# Side-chain recognition between a minibinder and a DUF1540 protein

A lone tryptophan lies near the end of the target, a DUF1540 domain-containing protein from Eubacteriales. It belongs to a largely nonpolar surface that an 87-residue minibinder covers with its second and third helices. A binder loop then passes two basic target side chains, and a short binder strand pairs with a target strand.

Target sequence: MEGIKEFINNTCANLNVTLTVRERDCVGCICRREEFCLLIGECKKVCYGNEENPFLDSICACYCDFGQCASTELAVRKRGCIVDQFINHTPKIMFLNAGPSIVITSLHWCH

Starting binder sequence: FPALMAQKREILRLIEERVPPADARRHRRVARALVRNIIRASEAGDRDAARQFYHHLSLLHLILADPDYDSGLLRFTDNGPEPPDDN

This is the structural model for those sequences.
Amino acid sequence: MEGIKEFINNTCANLNVTLTVRERDCVGCICRREEFCLLIGECKKVCYGNEENPFLDSICACYCDFGQCASTELAVRKRGCIVDQFINHTPKIMFLNAGPSIVITSLHWCH
Amino acid sequence: FPALMAQKREILRLIEERVPPADARRHRRVARALVRNIIRASEAGDRDAARQFYHHLSLLHLILADPDYDSGLLRFTDNGPEPPDDN
Repeated sequence: MEGIKEFINNTCANLNVTLTVRERDCVGCICRREEFCLLIGECKKVCYGNEENPFLDSICACYCDFGQCASTELAVRKRGCIVDQFINHTPKIMFLNAGPSIVITSLHWCH
Repeated sequence: FPALMAQKREILRLIEERVPPADARRHRRVARALVRNIIRASEAGDRDAARQFYHHLSLLHLILADPDYDSGLLRFTDNGPEPPDDN
């Protein structure tokens, strides 16, 4: 069962999104890197990994506007940590602005 | 907004205790911006926007409060002009 996740750009900038796919279930072992552009207001469904490698190890989003670049990364540091639970158990990710920064969230995540 | 202000204070305390000084300014800026956006959306009657920002504030709180917190869990970087001071 491959990974599937929906990404929504609700920021004021076009984003470059990078996913790292965990090799099997070895936190910090990356077998693949997926990269895509997410335009302002765009919602994109992304399939990543494969049956053996269905987990993400990180989500990174960045933009460069008017000579200014910023990025935000959520990365798994330990199996079962809050970031592991969030990025691997949430079907829909939303990007928002908090001032100039990108924040990575979801409407329906309950902990 | 007493509950929100209490959560803001706890998040700022956790940032002071757990986030490396090099990253703390950006974390505080994000936390303050989220609270500001929640209040603005609530006062404008935009309940969906307020909920969206509140969900992220809650995630930030959970990350900072995680017993296994590590500064690599959430990173903000900026390749533009030098980040603003806390002042």

All structures and binding outcomes here are computational predictions, and none has been measured. Each variant is made from the working design, the best one up to that point, and compared with it.

## 1. R29N and D78Y

Together, R29N and D78Y are predicted to help binding. On the binder strand, Asp78 only grazes the target, whereas Tyr78 lies against target Ala70 and Pro100 and hydrogen-bonds to Gln68. In helix 2, Arg29 makes marginal contact and Asn29 makes none that persists. Binder Arg26 also gains a hydrogen bond to target Ser101, as do binder Asn37 and Thr77 to the backbones of target Asn97 and Ser71, respectively.

An aromatic ring with a polar tip plausibly suits this mixed surface, although neither mutation is tested alone. Both enter the working design.

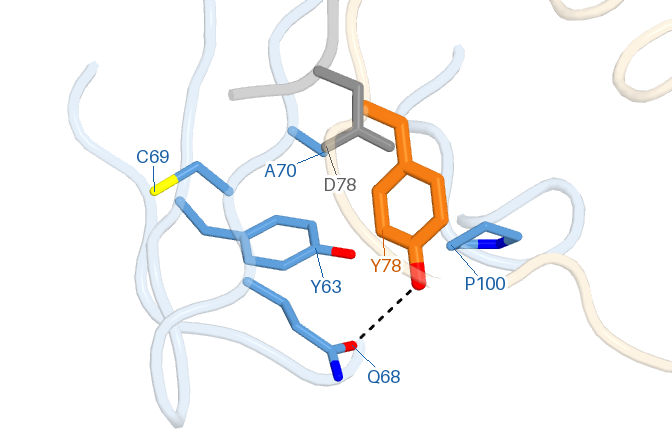
D78Y, with the old side chain in gray, the new one in orange, and target Tyr63, Gln68, Cys69, Ala70 and Pro100 in blue. These views use one predicted model apiece and draw its polar contacts as dashes; only those that persist from model to model count as bonds in the text.

## 2. L73D

According to the prediction, L73D makes the binder no better or worse at holding the target. Leu73, in the loop before the binder strand, rests on target Arg77 and Val83 and forms a backbone hydrogen bond with Ala75. Aspartate loses the Arg77 packing but keeps the rest, suggesting that the backbone matters more here than the side chain. Leu73 stays.

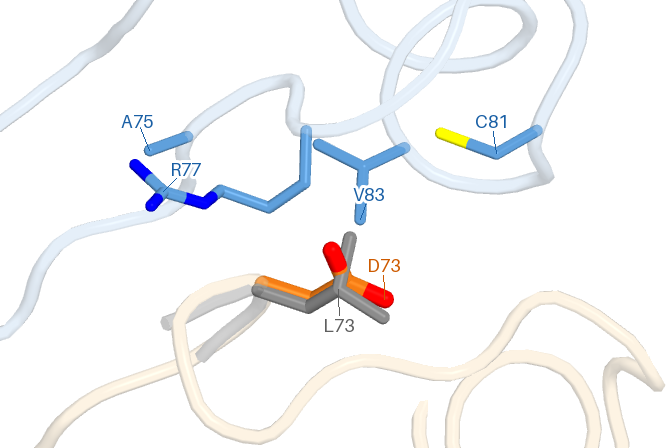
L73D beside target Ala75, Arg77, Cys81 and Val83.

## 3. H56D and D70E

Versus the working design, the variant with H56D and D70E is predicted to be a far weaker binder. His56 in binder helix 3 contacts target Val103, Ile104 and Thr105, while Asp70 in the binder loop forms a salt bridge with target Arg77.

The variant cannot be placed reliably, so its contacts are unknown. Glutamate preserves the charge at 70, which makes a new carboxylate against the largely nonpolar patch at 56 the likelier cause, though unproven. Neither mutation is kept.

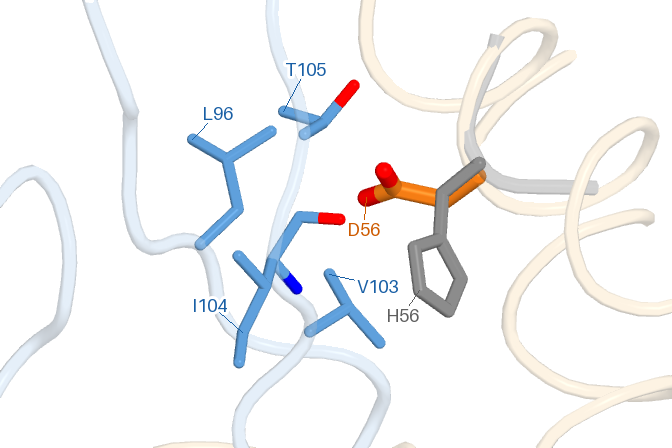
H56D, with the variant laid onto the earlier design's pose, near target Leu96, Val103, Ile104 and Thr105.

## 4. L73Y and F76V

Pairing L73Y with F76V neither helps nor hurts computed binding. Binder Tyr73 keeps the leucine's contacts and adds target Cys81. On the binder strand, Val76 scarcely reaches target Thr72, where phenylalanine rests. A gain and a loss may cancel, or both may be unimportant. The working design is unchanged.

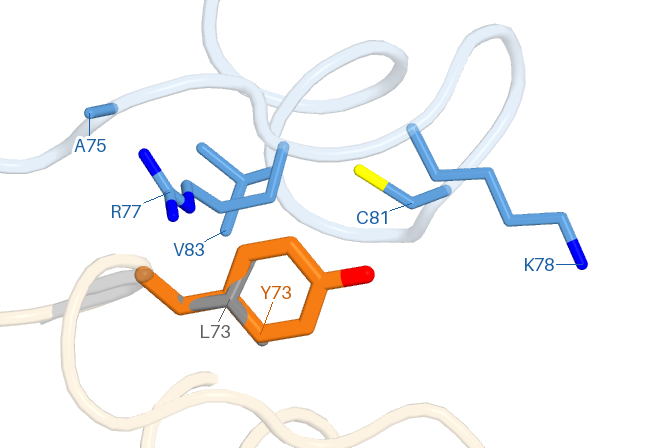
L73Y among target Ala75, Arg77, Lys78, Cys81 and Val83.

## 5. T77N

The prediction has T77N leaving the binder's hold about the same. Binder Thr77 bonds to target Ser71 through both backbone and side chain. Asparagine gives up an additional bond to the serine's backbone but preserves the strand pairing, which may be all that is needed. Thr77 remains.

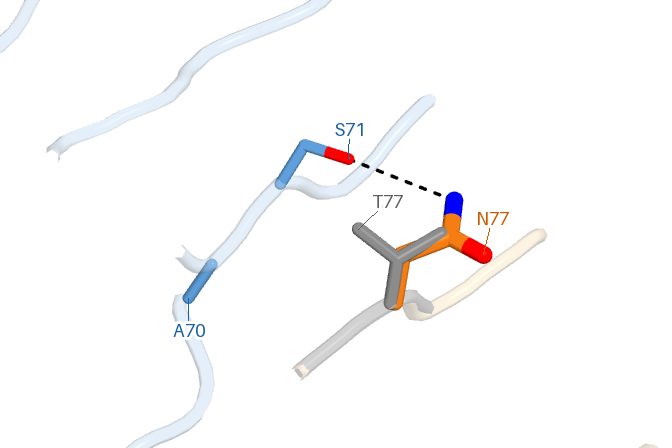
T77N opposite target Ala70 and Ser71.

## 6. I63W

Against the working design, I63W is expected to bind much more weakly. Ile63 in binder helix 3 meets target Val83, an aliphatic pairing. With tryptophan, no trustworthy complex emerges. The indole is probably too large for the space, and the mutation is dropped.

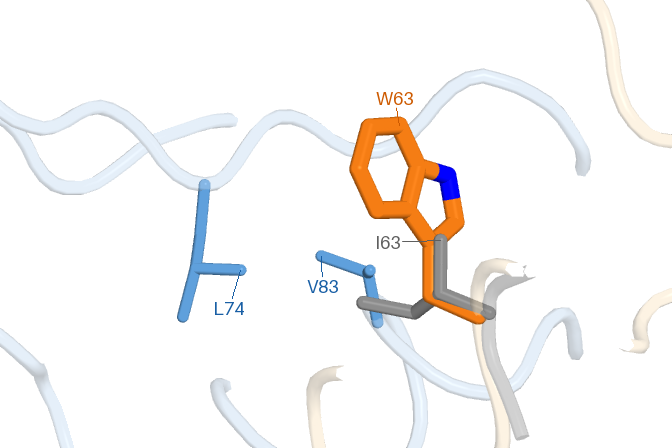
I63W superimposed on the earlier design's pose, with target Leu74 and Val83.

## 7. I63Y and L74T

Combining I63Y and L74T greatly hurts predicted binding. The mutations replace binder Ile63, against target Val83, and binder Leu74, against the target's own Leu74. Again the complex is too uncertain to assign contacts. A second aromatic at 63 fits the idea of limited room, but the smaller, more polar threonine may also cost packing. Neither is retained.

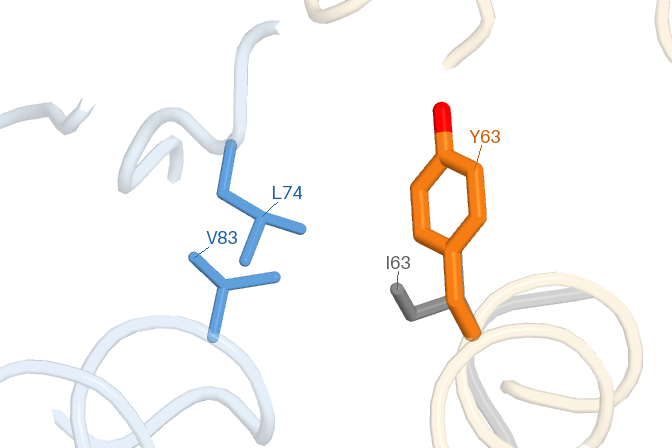
I63Y laid onto the earlier design's pose, with target Leu74 and Val83.

## 8. N79H

In the model, N79H makes the binder no better or worse at gripping the target. Just beyond the binder strand, histidine keeps the backbone pairing with target Cys69 but loses asparagine's other contacts with Gln68 and Cys69. Binder Leu59 and Leu62 also slip off the target tryptophan, Trp109, so that packing appears dispensable in this setting. Asn79 stays.

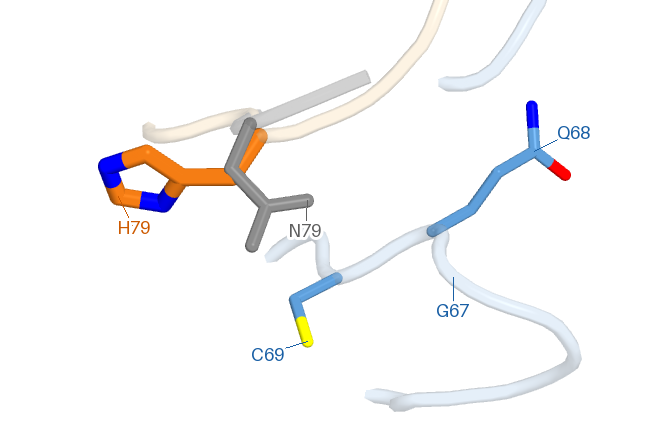
N79H beside target Gly67, Gln68 and Cys69.

## 9. F53L and T77H

The variant with F53L and T77H is predicted to bind about as well as the working design. In binder helix 3, Phe53 presses on target Leu96, which leucine only brushes. Binder His77 retains just the backbone pairing with target Ser71. The lost side-chain contacts seem to contribute little, and neither mutation is adopted.

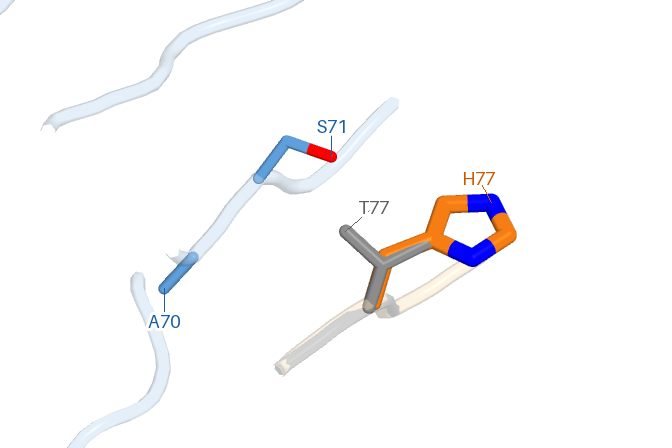
T77H with target Ala70 and Ser71.

## 10. F76Y and G80N

Modelled together, F76Y and G80N neither help nor hurt binding. Binder Tyr76 sits on target Thr72 as phenylalanine does. In the following loop, Asn80 packs and hydrogen-bonds with target Gln68, which glycine hardly reaches. Binder Arg26 and Thr77 lose hydrogen bonds, possibly offsetting that gain. The pair is set aside.

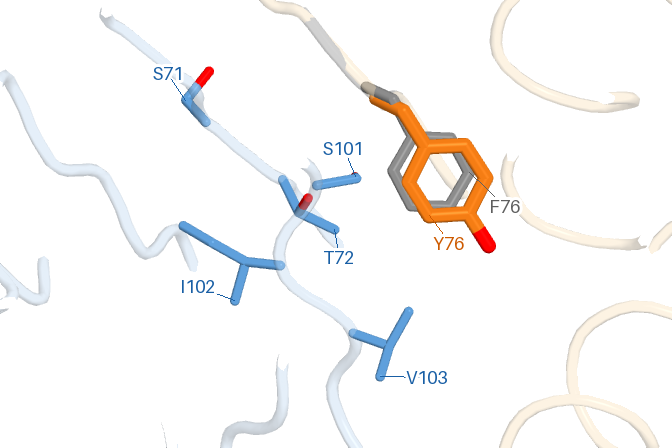
F76Y near target Ser71, Thr72, Ser101, Ile102 and Val103.

## 11. F76L

By the prediction, F76L leaves the hold on the target essentially unchanged. Leucine still covers target Thr72, so an aromatic ring seems unnecessary. Binder Arg75 gains a salt bridge with target Glu73, while binder Arg26 loses its bond to target Ser101. Phe76 is retained.

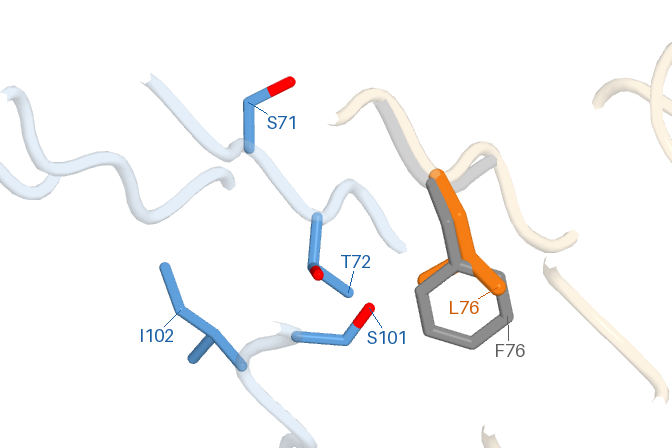
F76L near target Ser71, Thr72, Ser101 and Ile102.

## 12. T77H

Versus the working design, T77H alone is expected to give an equally good binder. As in variant 9, threonine's side-chain bonds to target Ser71 disappear and the backbone bond survives. Strand pairing uses main-chain amides and carbonyls, which probably explains why threonine, asparagine and histidine all serve. The working design stands.

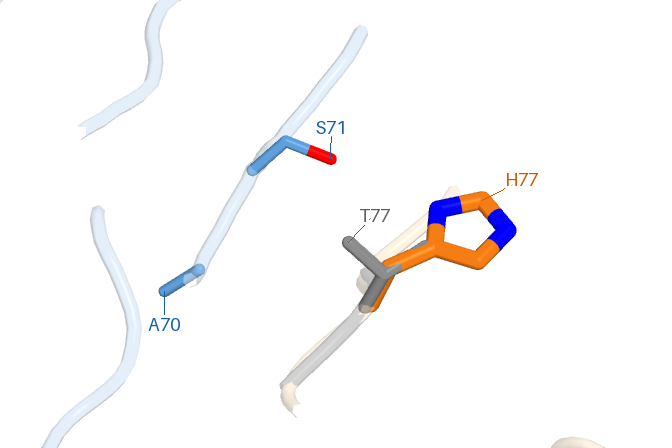
T77H across from target Ala70 and Ser71.

## 13. D68W

D68W sharply reduces computed binding. Asp68 in the binder loop forms a salt bridge with target Lys78. Tryptophan finds no lasting contact, and the binder settles in a different pose. The charge pair may help position the loop, although the added bulk could also displace it. Asp68 stays.

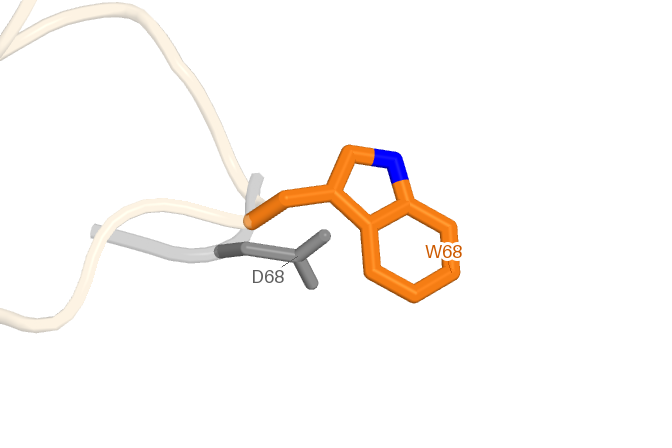
D68W, with the old binder laid onto the new pose and no target residue close enough to draw.

## 14. L59V and Y78H

According to the prediction, L59V with Y78H makes the binder much worse at holding the target. Leu59 in binder helix 3 spans target Phe86 and Trp109, whereas the shorter valine reaches only Phe86. Binder His78 stays on target Ala70 and Pro100 but exchanges the Gln68 hydrogen bond for contact and a bond with Ser101. Binder Gln52 also leaves target Leu107.

Variant 8 loses Trp109 packing without penalty, so that loss alone is a poor explanation. Valine's low helix propensity or the removal of tyrosine may matter. Both mutations are discarded.

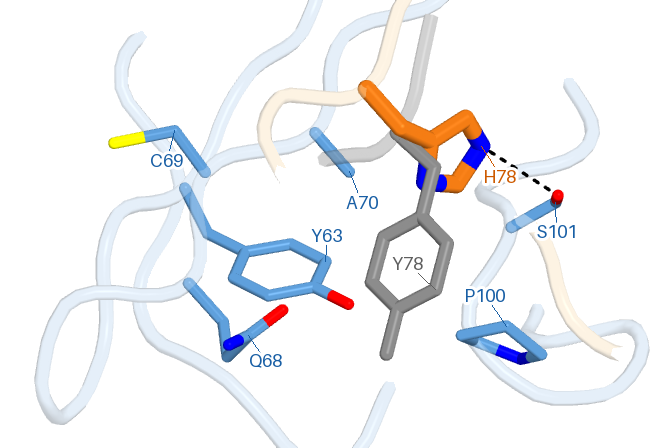
Y78H among target Tyr63, Gln68, Cys69, Ala70, Pro100 and Ser101.

## 15. V30E

Compared with the working design, V30E is modelled as a far weaker binder. Val30 in binder helix 2 only skims the target, while glutamate reaches Ala98 and Val103 there. Nearby, binder Leu34 loses its packing against target Ala98. The longer side chain probably forces a charge onto a nonpolar surface, where nothing repays its loss of water. Val30 remains.

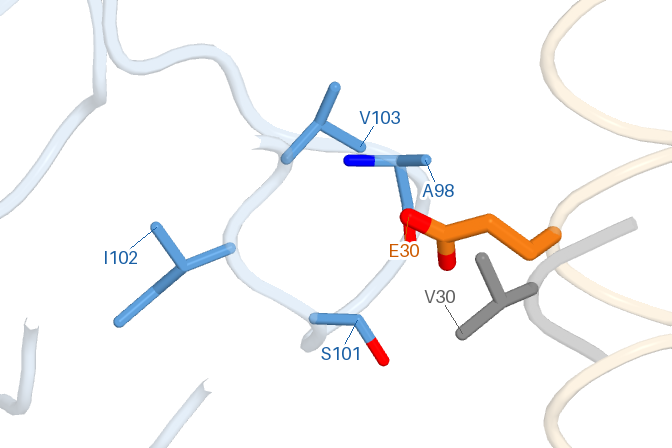
V30E facing target Ala98, Ser101, Ile102 and Val103.

## 16. R26P and D68P

Introducing R26P and D68P severely hurts predicted binding. Neither proline keeps a stable contact, so binder position 26 loses its bond to target Ser101 and position 68 its salt bridge with target Lys78. Binder Leu62 also leaves target Trp109 and His111.

The Ser101 bond disappears harmlessly in other variants. That points toward the lost salt bridge or toward proline distorting helix 2 or the loop, effects this pair cannot separate. Neither mutation is kept.

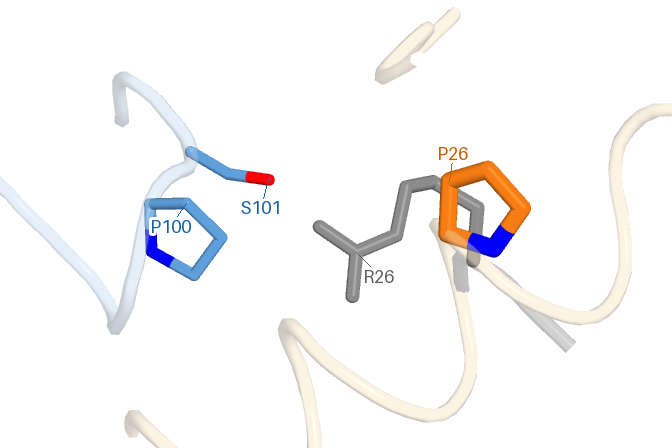
R26P near target Pro100 and Ser101.

## 17. R51F

With R51F, the binder is predicted to hold the target no better or worse. Arginine and phenylalanine alike only graze target Leu107 from helix 3, so the ring probably buries too little surface to matter. Arg51 stays.

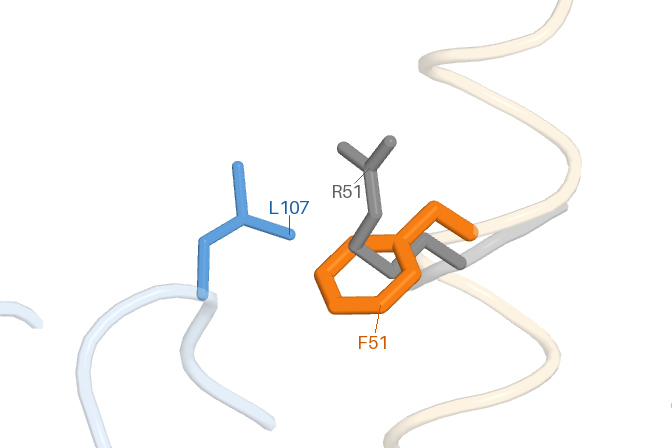
R51F beside target Leu107.

## 18. H56A

Versus the working design, H56A is predicted to be the stronger binder. Binder His56 lies across target Val103, Ile104 and Thr105 and bonds to the Ile104 backbone. Alanine gives up Ile104, still contacts Val103 and Thr105, and bonds to Thr105 through its own backbone.

A small, helix-favoring residue may let helix 3 seat more comfortably, without the charge that aspartate brings in variant 3. H56A joins the working design.

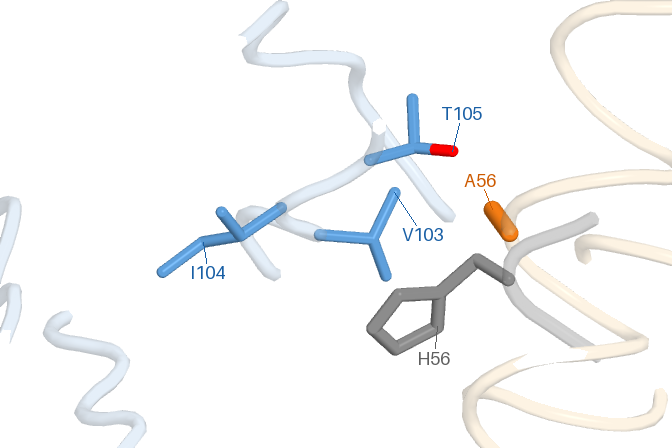
H56A against target Val103, Ile104 and Thr105.

## 19. L73S

L73S neither helps nor hurts modelled binding. Serine loses leucine's packing with target Arg77 and Val83 yet keeps the backbone bond to Ala75. Aspartate and tyrosine keep it too, supporting a mainly backbone role for this position. Leu73 is retained.

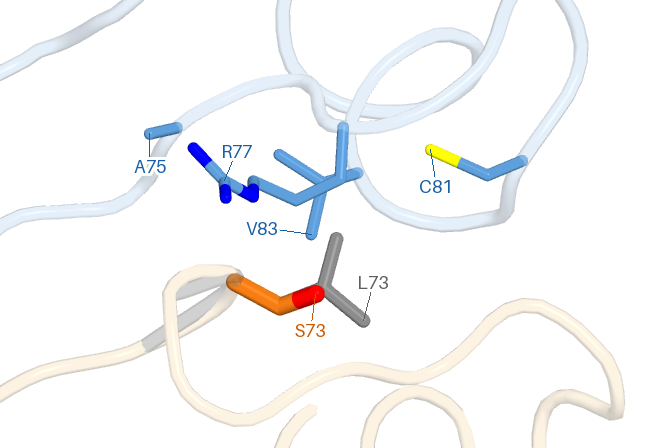
L73S beside target Ala75, Arg77, Cys81 and Val83.

## What the target asks of a binder

The best design overall is variant 18, which carries R29N, H56A and D78Y and is predicted to bind far better than the start.

Final sequence: FPALMAQKREILRLIEERVPPADARRHRNVARALVRNIIRASEAGDRDAARQFYHALSLLHLILADPDYDSGLLRFTYNGPEPPDDN

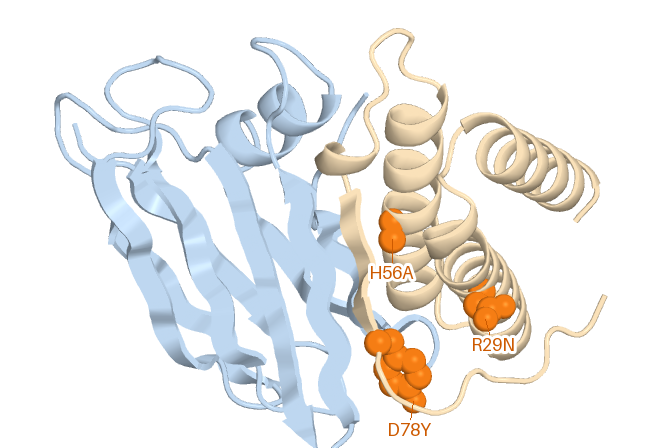
The final complex, with the target in pale blue, the binder in pale orange, and side chains that differ from the start as orange spheres.

On the binder helices, the predictions favor nonpolar side chains of matched size: alanine at 56 against target Val103 and Thr105, and isoleucine at 63 against target Val83. Binder Leu59 on target Phe86 and binder Leu74 on target Leu74 are worth preserving, though each is changed only in a pair. In the loop, the predictions favor aspartate at 68 opposite target Lys78, with binder Asp70 meeting target Arg77 nearby.

Along the binder strand and its flanks, backbone pairing appears to carry the interface, and positions 73, 76, 77 and 79 accept varied side chains. Tyrosine at 78, over target Ala70 and Pro100, is favored on the evidence of paired mutations.

The predictions argue against acidic residues at 30 and probably 56, large aromatics at 63, and tryptophan at 68, as well as the combination of prolines at 26 and 68.